Student: How does a nanobody grip a site that mixes greasy helix side chains with acidic groups and exposed loop backbone? The target is the UPF0102 protein EYP36_06580 from Calditrichota.

Target: MSKTAKQQLGRKGEELAAAFLTKQGHKIISRNFRHGKGELDIVSIDSQVVVVSEVKSYLAPPLGAAEFRVNKQKQKQIIQTTYAFLAEHPNLQGMDVRFDVLIVDFSTYPAQIIRHRAAFWDEEGWG

Starting nanobody: EVQLVESGGGLVQAGGSLRLSCVASGISIKRNLMAWYRQPPGNERDWVATILPDYTSVADSVKGRFTVSRDNAKNTLYLQMNSLEPEDTATYYCWDRKKKIWGQGTLVTVSS

The predicted pose of the binder on its target:
């Protein structure tokens, strides 16, 4: 897959994920937030919880639980970037944070979205 | 028990400087999102500054005048306040996000 086609798949997956979250009652407050080497795909509010959603797009059905996982180094990066996000949004700093993984499966039409709520957590206690 | 204790407040003339301290006990602040807030007399508590291990942010109203810092060896958060103005008069509070706790506050009065 060319670099442009891979980027287009990722962007479409993120658009579908954002639409899915909106339909589920989330308020989307940020997309593609960057700080240092880290990036947050989608940040939203769900019932007074800040939800950070990592989006993973696939052209074929995910084959197993490993494809839903975010490795420990990536988890650390997402968590650290989330606290940088909170530092820039003082009104959100007191809210609880949840880390979700959204799988966008393009092997079907329409694409199917599988949400893994609270897929990982802040094991190091950053706060 | 977990406790935050602010100090360093007092009376200062406009244009002056103060450094506030917040000593944490019962919790390590090394990795925590920590913040300073202030409550002017008769008003709501306003955000002033936030610090992470490698990032800081300050409110627009104090940008260039206030600096937040942390000394991990002393488990202490600081707020350096320069070029103080009468509108900076407030009780200043330290806040820890991890435990969602406040200090007792330290009063800063800036006279003209």

Tutor: It has to combine packing with polar pairing. Every structure and outcome here is inferred from computed predictions, not measured. Numbering runs sequentially along each chain. Swaps are in the nanobody, and their contact partners are target residues. Each round starts from the baseline, the best design so far, and only an improvement replaces it.

Student: Nanobody R31 forms a salt bridge with target E124, and S57 grazes A87. Which way does affinity move with R31W+S57L?

Tutor: Downward, in the prediction. W31 rests against target W126 and L57 against E88, but the salt bridge goes, as does nanobody T50's packing on Q93. The new hydrophobic contacts apparently fail to compensate.

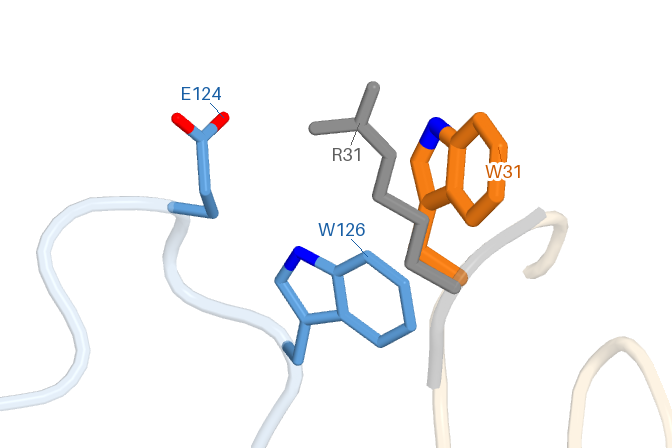
R31W near target E124 and W126, with the old side chain gray, the new one orange and target residues blue. The close-ups each come from a single predicted structure, whose polar contacts are dashed; only those that persist from model to model count as bonds in the text.

Student: N32 brushes target G125 and W126. R97, in CDR3, lies against Y83, L86 and G127 and hydrogen-bonds to the backbone of Q93, M95 and G127. Does N32Y+R97L gain affinity?

Tutor: No, predicted affinity falls sharply, and no reliable pose emerges. Leucine's side chain cannot donate arginine's hydrogen bonds, a plausible cause, though Y32 may contribute.

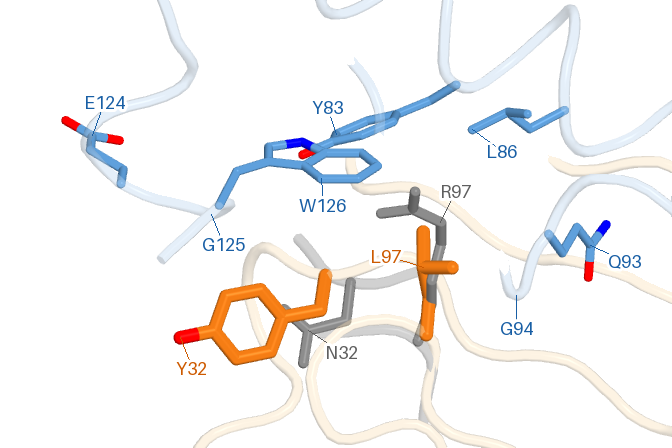
N32Y+R97L near target Y83, L86, Q93 and W126.

Student: L33 lightly touches target Y83, L86, A87, Q93 and W126. Is binding lost with L33D+R97Y, which also replaces that arginine?

Tutor: Yes, modelled binding declines steeply, leaving the placement uncertain. Aspartate brings charge to a largely hydrophobic patch, and tyrosine probably cannot bridge several backbone groups.

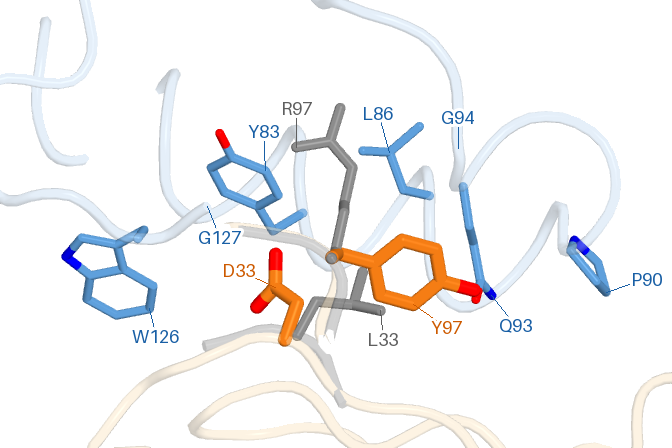
L33D+R97Y laid onto the earlier pose, near target Y83, L86, Q93 and W126.

Student: At those same positions, does binding get worse or better with L33H+R97K?

Tutor: Much worse, the prediction says, with no dependable pose. Lysine keeps the charge, so arginine's branched array of donors may be what matters, although H33 clouds that inference.

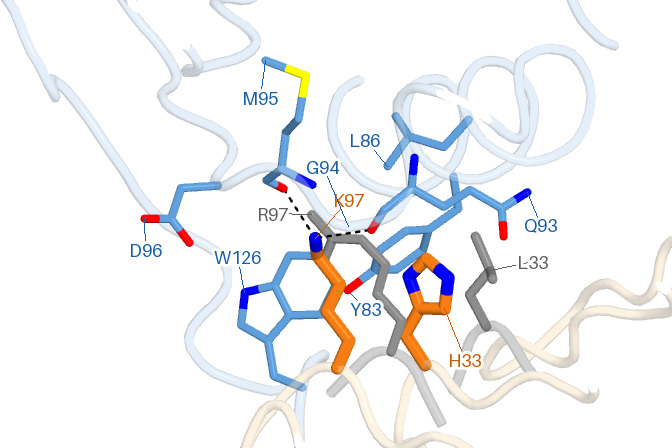
L33H+R97K near target Y83, L86, Q93 and M95.

Student: S57 skims target A87, while V58 has no steady partner. Where does affinity go with S57G+V58Y?

Tutor: Down, as computed. Neither new residue holds a contact, while nanobody L52 loses its packing on A84 and Y55 its hydrogen bond to E88. That suggests an indirect effect on CDR2.

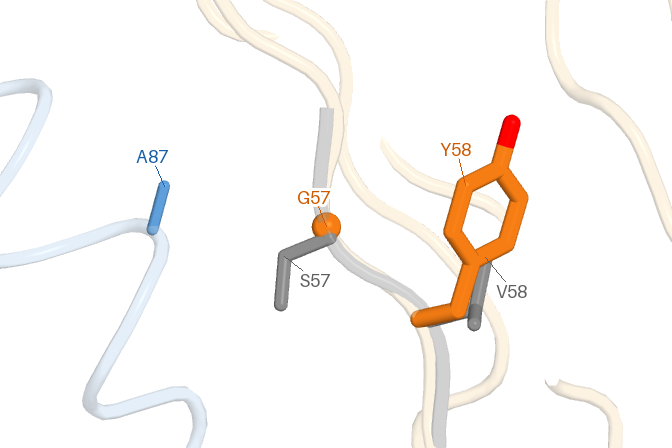
S57G+V58Y near target A87.

Student: K98 hydrogen-bonds to the backbone of target G125 and lies against G125 and G127. Changing it along with S57, is S57E+K98F a gain?

Tutor: No, it reduces predicted affinity. E57 still only grazes A87, and F98 keeps just the G125 packing. Losing lysine's hydrogen bond may be the cost, but the swaps aren't separated.

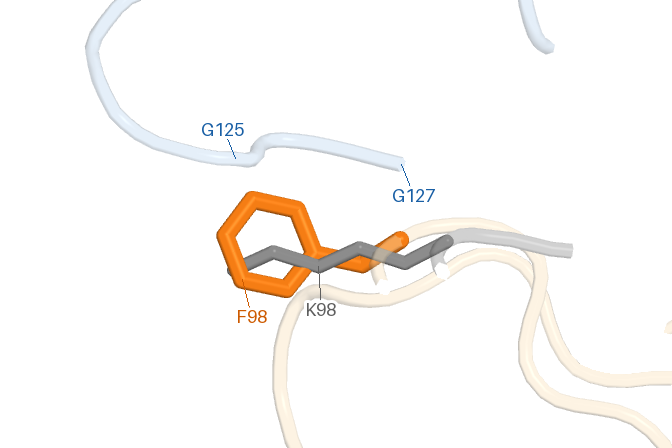
K98F near target G125 and G127.

Student: K100 bonds to the backbone of target G94 and pairs with D96, as R31 does with E124. Does R31S+K100L lose binding?

Tutor: Yes, a great deal in the model, and no pose is trustworthy. Removing two salt bridges and a backbone hydrogen bond together may leave too little polar anchoring.

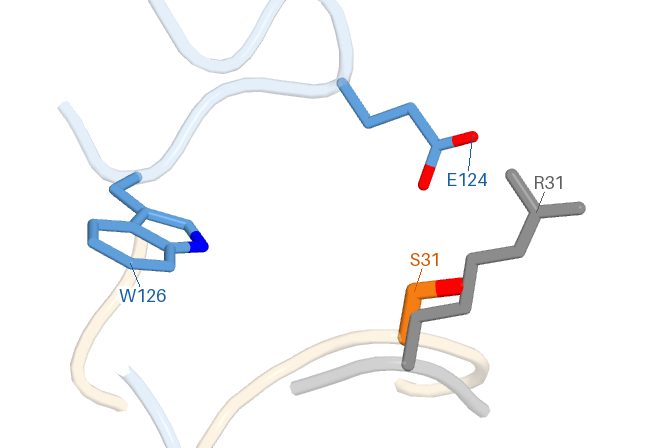
R31S near target E124 and W126.

Student: V58Y+K100Q changes that same lysine and the contact-free V58. Is binding worse or better?

Tutor: Most likely neither; predicted binding is about level, so the baseline stays. Q100 keeps the G94 bond without the D96 salt bridge, Y58 finds no partner, and nanobody S57 gains a bond to A87's backbone. A neutral donor at 100 may suffice.

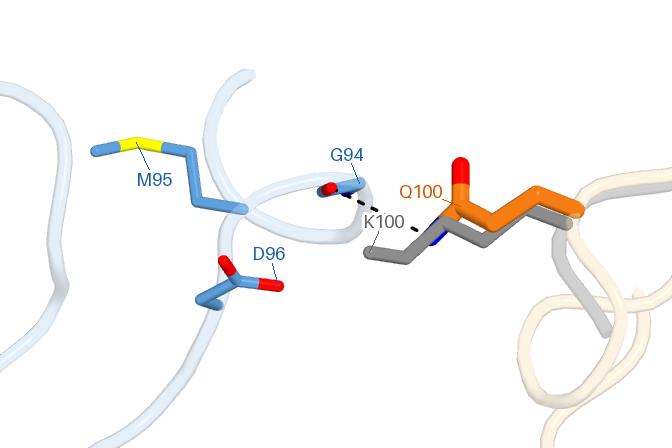
K100Q near target G94, M95 and D96.

Student: Back to N32, beside target G125 and W126, and R97 with its backbone bonds. Which direction does affinity take with N32V+R97A?

Tutor: Steeply downward, by prediction, without a credible pose. Alanine offers neither arginine's reach nor its donors, which again suggests R97 is an anchor.

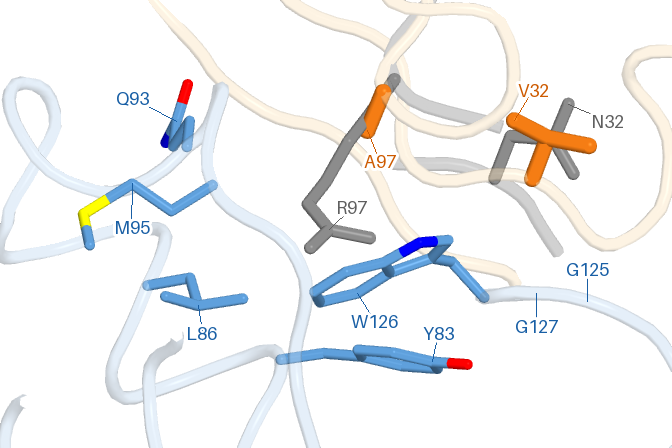
N32V+R97A near target Y83, Q93, M95, W126 and G127.

Student: P53 sits against target W126, and L33 skirts the patch around Y83. Does L33N+P53V improve affinity?

Tutor: No, expected affinity drops greatly, and the docking is unresolved. Polar asparagine may suit that greasy patch poorly, though V53 could share the blame.

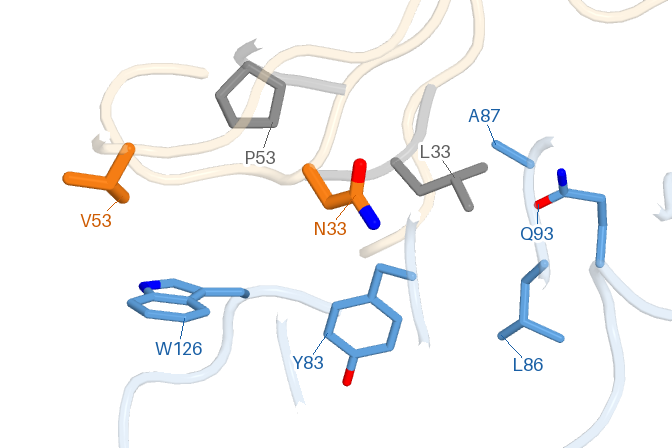
L33N+P53V near target Y83, L86, A87 and W126.

Student: N32 and P53 both adjoin target W126. Is binding lost with N32Y+P53A?

Tutor: Yes, the predicted loss is large. With no settled pose, contacts cannot explain it or tell the swaps apart.

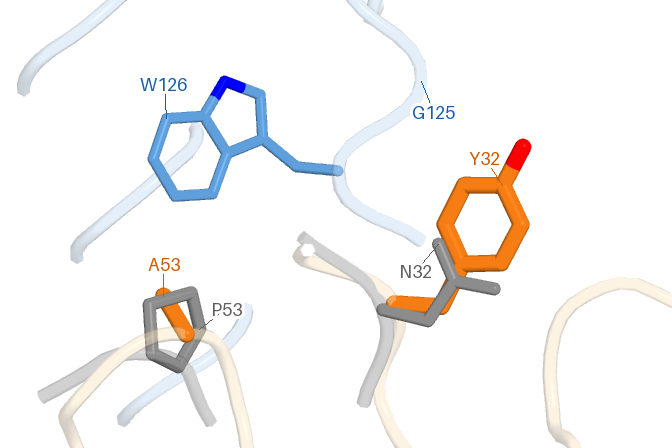
N32Y+P53A near target G125 and W126.

Student: L52 packs against target Y83 and A84, next to P53 on W126. Worse or better with L52V+P53L?

Tutor: Better, according to the prediction, so this becomes the baseline. V52 keeps only Y83, and L53 has no stable contact. Nanobody S57 gains a bond to A87's backbone, while R97 leaves L86. These contacts don't readily explain the gain; perhaps CDR2 settles differently.

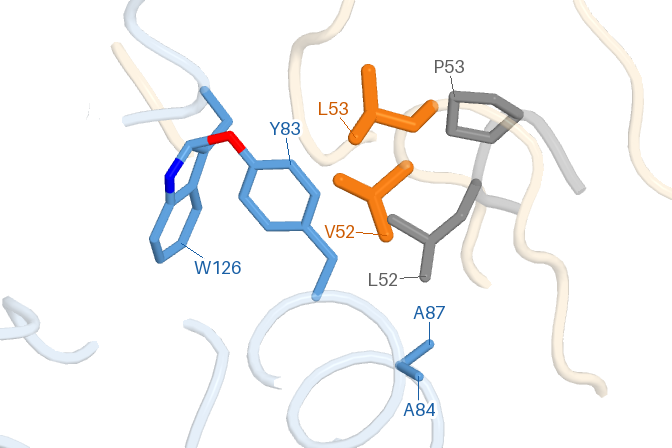
L52V+P53L near target Y83, A84, A87 and W126.

Student: Nanobody W95 covers target Q93 and G94, and N32 still brushes G125 and W126. How does affinity move with N32R+W95T?

Tutor: Downward, in the model. R32 reaches G127 and nanobody K98 reaches W126, but T95 holds nothing and R97 loses its backbone bonds. The tryptophan's broad ring may help position that arginine.

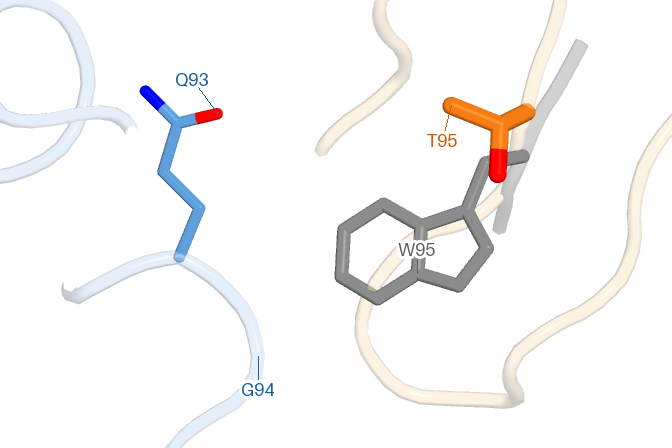
W95T near target Q93 and G94.

Student: In this baseline, R31 only grazes target E124 and W126, and S57 bonds to A87's backbone. Is R31K+S57G a gain in affinity?

Tutor: Yes, predicted affinity improves, and both swaps carry forward. K31 bonds to E124's backbone and leans on W126, while G57 merely skims A87 and E88. The main chains of nanobody K31 and L33 now hydrogen-bond to that of target G127, and L33 packs there too. A closer fit of CDR1 may outweigh the lost serine bond.

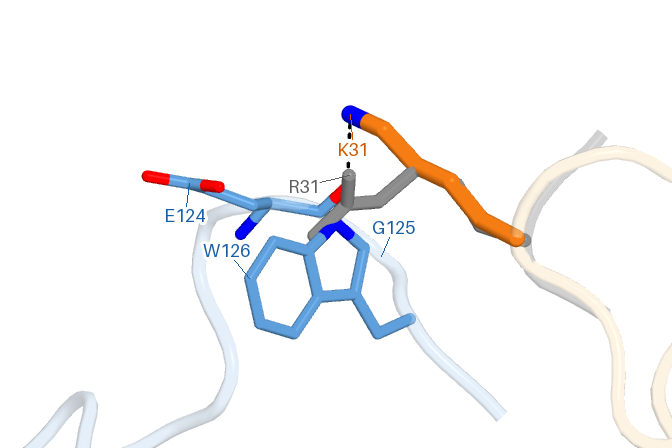
R31K near target E124, G125 and W126.

Student: N32 now just reaches target G127, while L33 packs against Q93 and G127 and has that main-chain bond. Is binding lost with N32T+L33F?

Tutor: No, it's predicted to strengthen, making this the baseline. T32 rests on W126. F33 packs against Y83, L86 and Q93, and its main chain bonds to that of W126. Nanobody Y55 gains packing on A87, and K98 on G125 and G127, although K31 loses its recent contacts. The aromatic ring plausibly fills the hydrophobic patch better, but credit belongs to the pair.

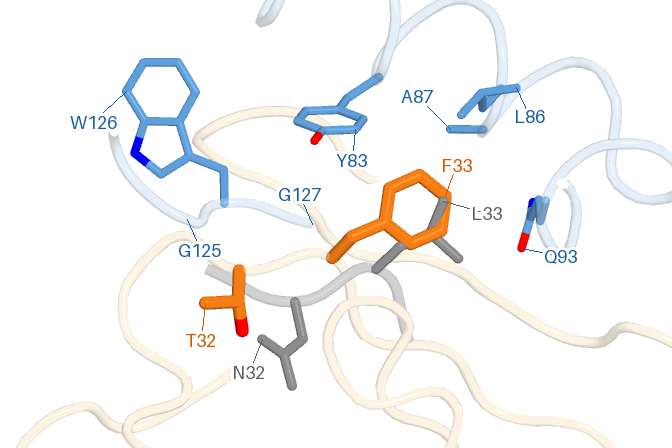
N32T+L33F near target Y83, L86, Q93 and W126.

Student: With T32 on target W126 and V52 on Y83, does T32R+V52P make binding worse or better?

Tutor: Worse is the expectation. R32 scarcely meets G125 and W126, while P52 touches Y83 and A87. Nanobody T50 gains Q93 packing and Y55 an E88 bond, but K98 and K100 lose their bonds to the target backbone. Gains along the helix seemingly don't repay losses along the loops.

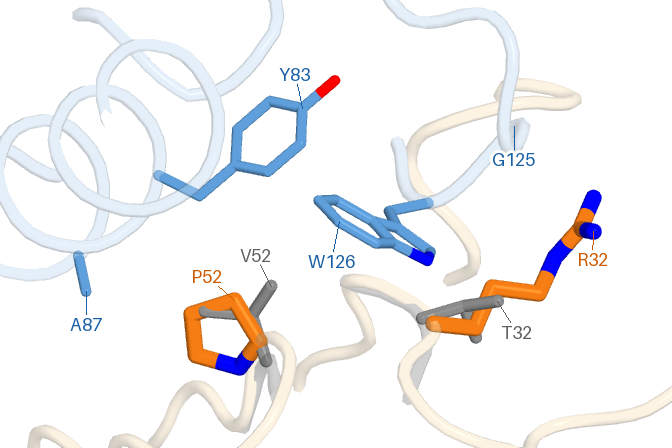
T32R+V52P near target Y83, A87, G125 and W126.

Student: T50 touches target A87 and hydrogen-bonds to Q93, and L53 now lies against Q80 and W126. Which way does affinity go with T50D+L53F?

Tutor: Far downward, as modelled, with no convincing pose. Burying aspartate's charge beside A87 could be costly, and phenylalanine may crowd its neighbours.

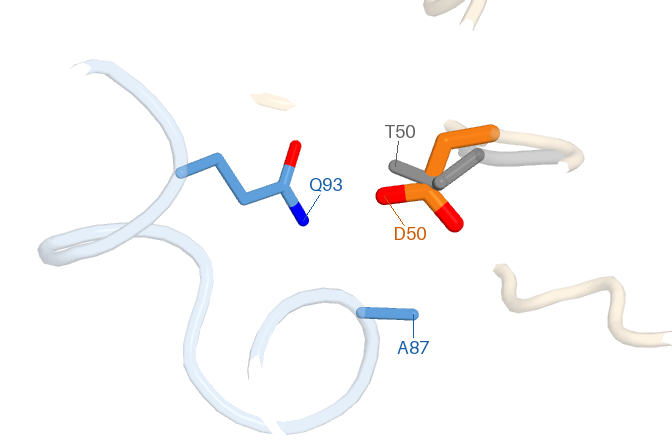
T50D laid onto the earlier pose, near target A87 and Q93.

Student: F33 covers target Y83, L86 and Q93, and L53 meets Q80 and W126. Does F33I+L53Y raise affinity?

Tutor: No, computed affinity falls a long way. I33 touches Q93 and W126, while Y53 packs against Y83 and bonds to it and to G125's backbone. Other contacts rearrange, with nanobody T32 leaving W126 and R97 losing its G127 bond. Tyrosine's new contacts apparently cannot replace a ring at 33, and may themselves disturb the fit.

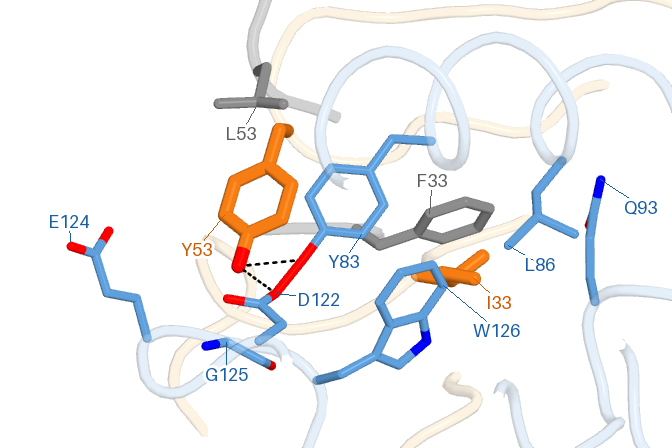
F33I+L53Y near target Y83, L86, Q93, G125 and W126.

Student: V52 rests on target Y83, and R97 bonds to the backbone of Q93, M95 and G127. Is binding lost with V52I+R97F?

Tutor: Yes, predicted binding declines severely, and the pose shifts. I52 spreads over Y83, L86, A87 and W126, while nanobody F33 leaves Y83 and L86. F97 lies on Q93 and G94 without arginine's hydrogen bonds, which probably help hold the nanobody in register.

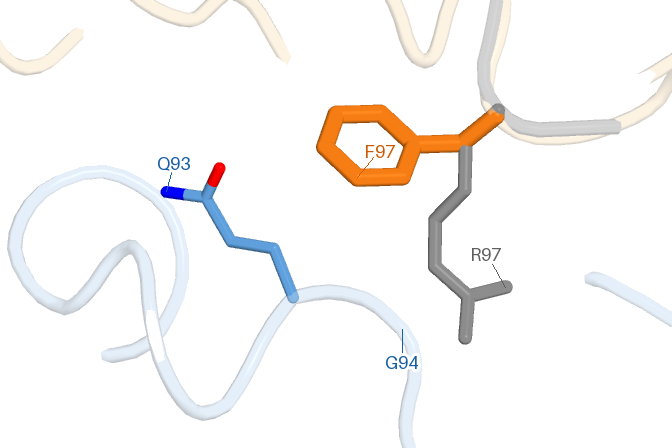
R97F near target Q93 and G94, with the old nanobody laid onto the new pose.

Student: Which design comes out best overall?

Tutor: The one carrying R31K+N32T+L33F+L52V+P53L+S57G. It is predicted to bind far better than the start, with a confidently modelled interface.

Final nanobody: EVQLVESGGGLVQAGGSLRLSCVASGISIKKTFMAWYRQPPGNERDWVATIVLDYTGVADSVKGRFTVSRDNAKNTLYLQMNSLEPEDTATYYCWDRKKKIWGQGTLVTVSS

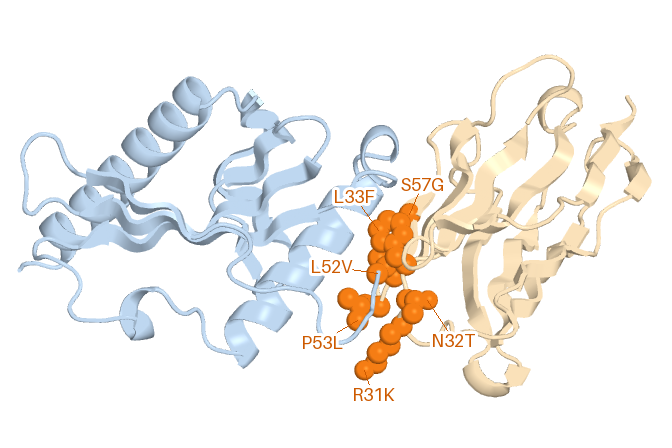
The final complex, with the target pale blue, the nanobody pale orange and side chains that differ from the start as orange spheres.

Student: So what does this target want from a binder?

Tutor: The predictions favor hydrogen-bond donors facing its exposed backbone: arginine at nanobody position 97, lysine at 98, and lysine or possibly glutamine at 100, with W95 packing alongside. Against the target helix, they favor nanobody F33 over Y83 and L86, a compact V52, T50 bonding to Q93, Y55 on A84 and A87, and framework W47 on P90. Medium-sized, uncharged T32 and L53 flank target W126.

They disfavor replacing R97, even with lysine, shrinking W95, and putting polar residues at 33, aspartate at 50, bulky residues at 32 or aromatic rings at 53. Because the swaps come in pairs, each preference is an inference, but together they favor adding packing while keeping CDR3's hydrogen bonds to the target backbone.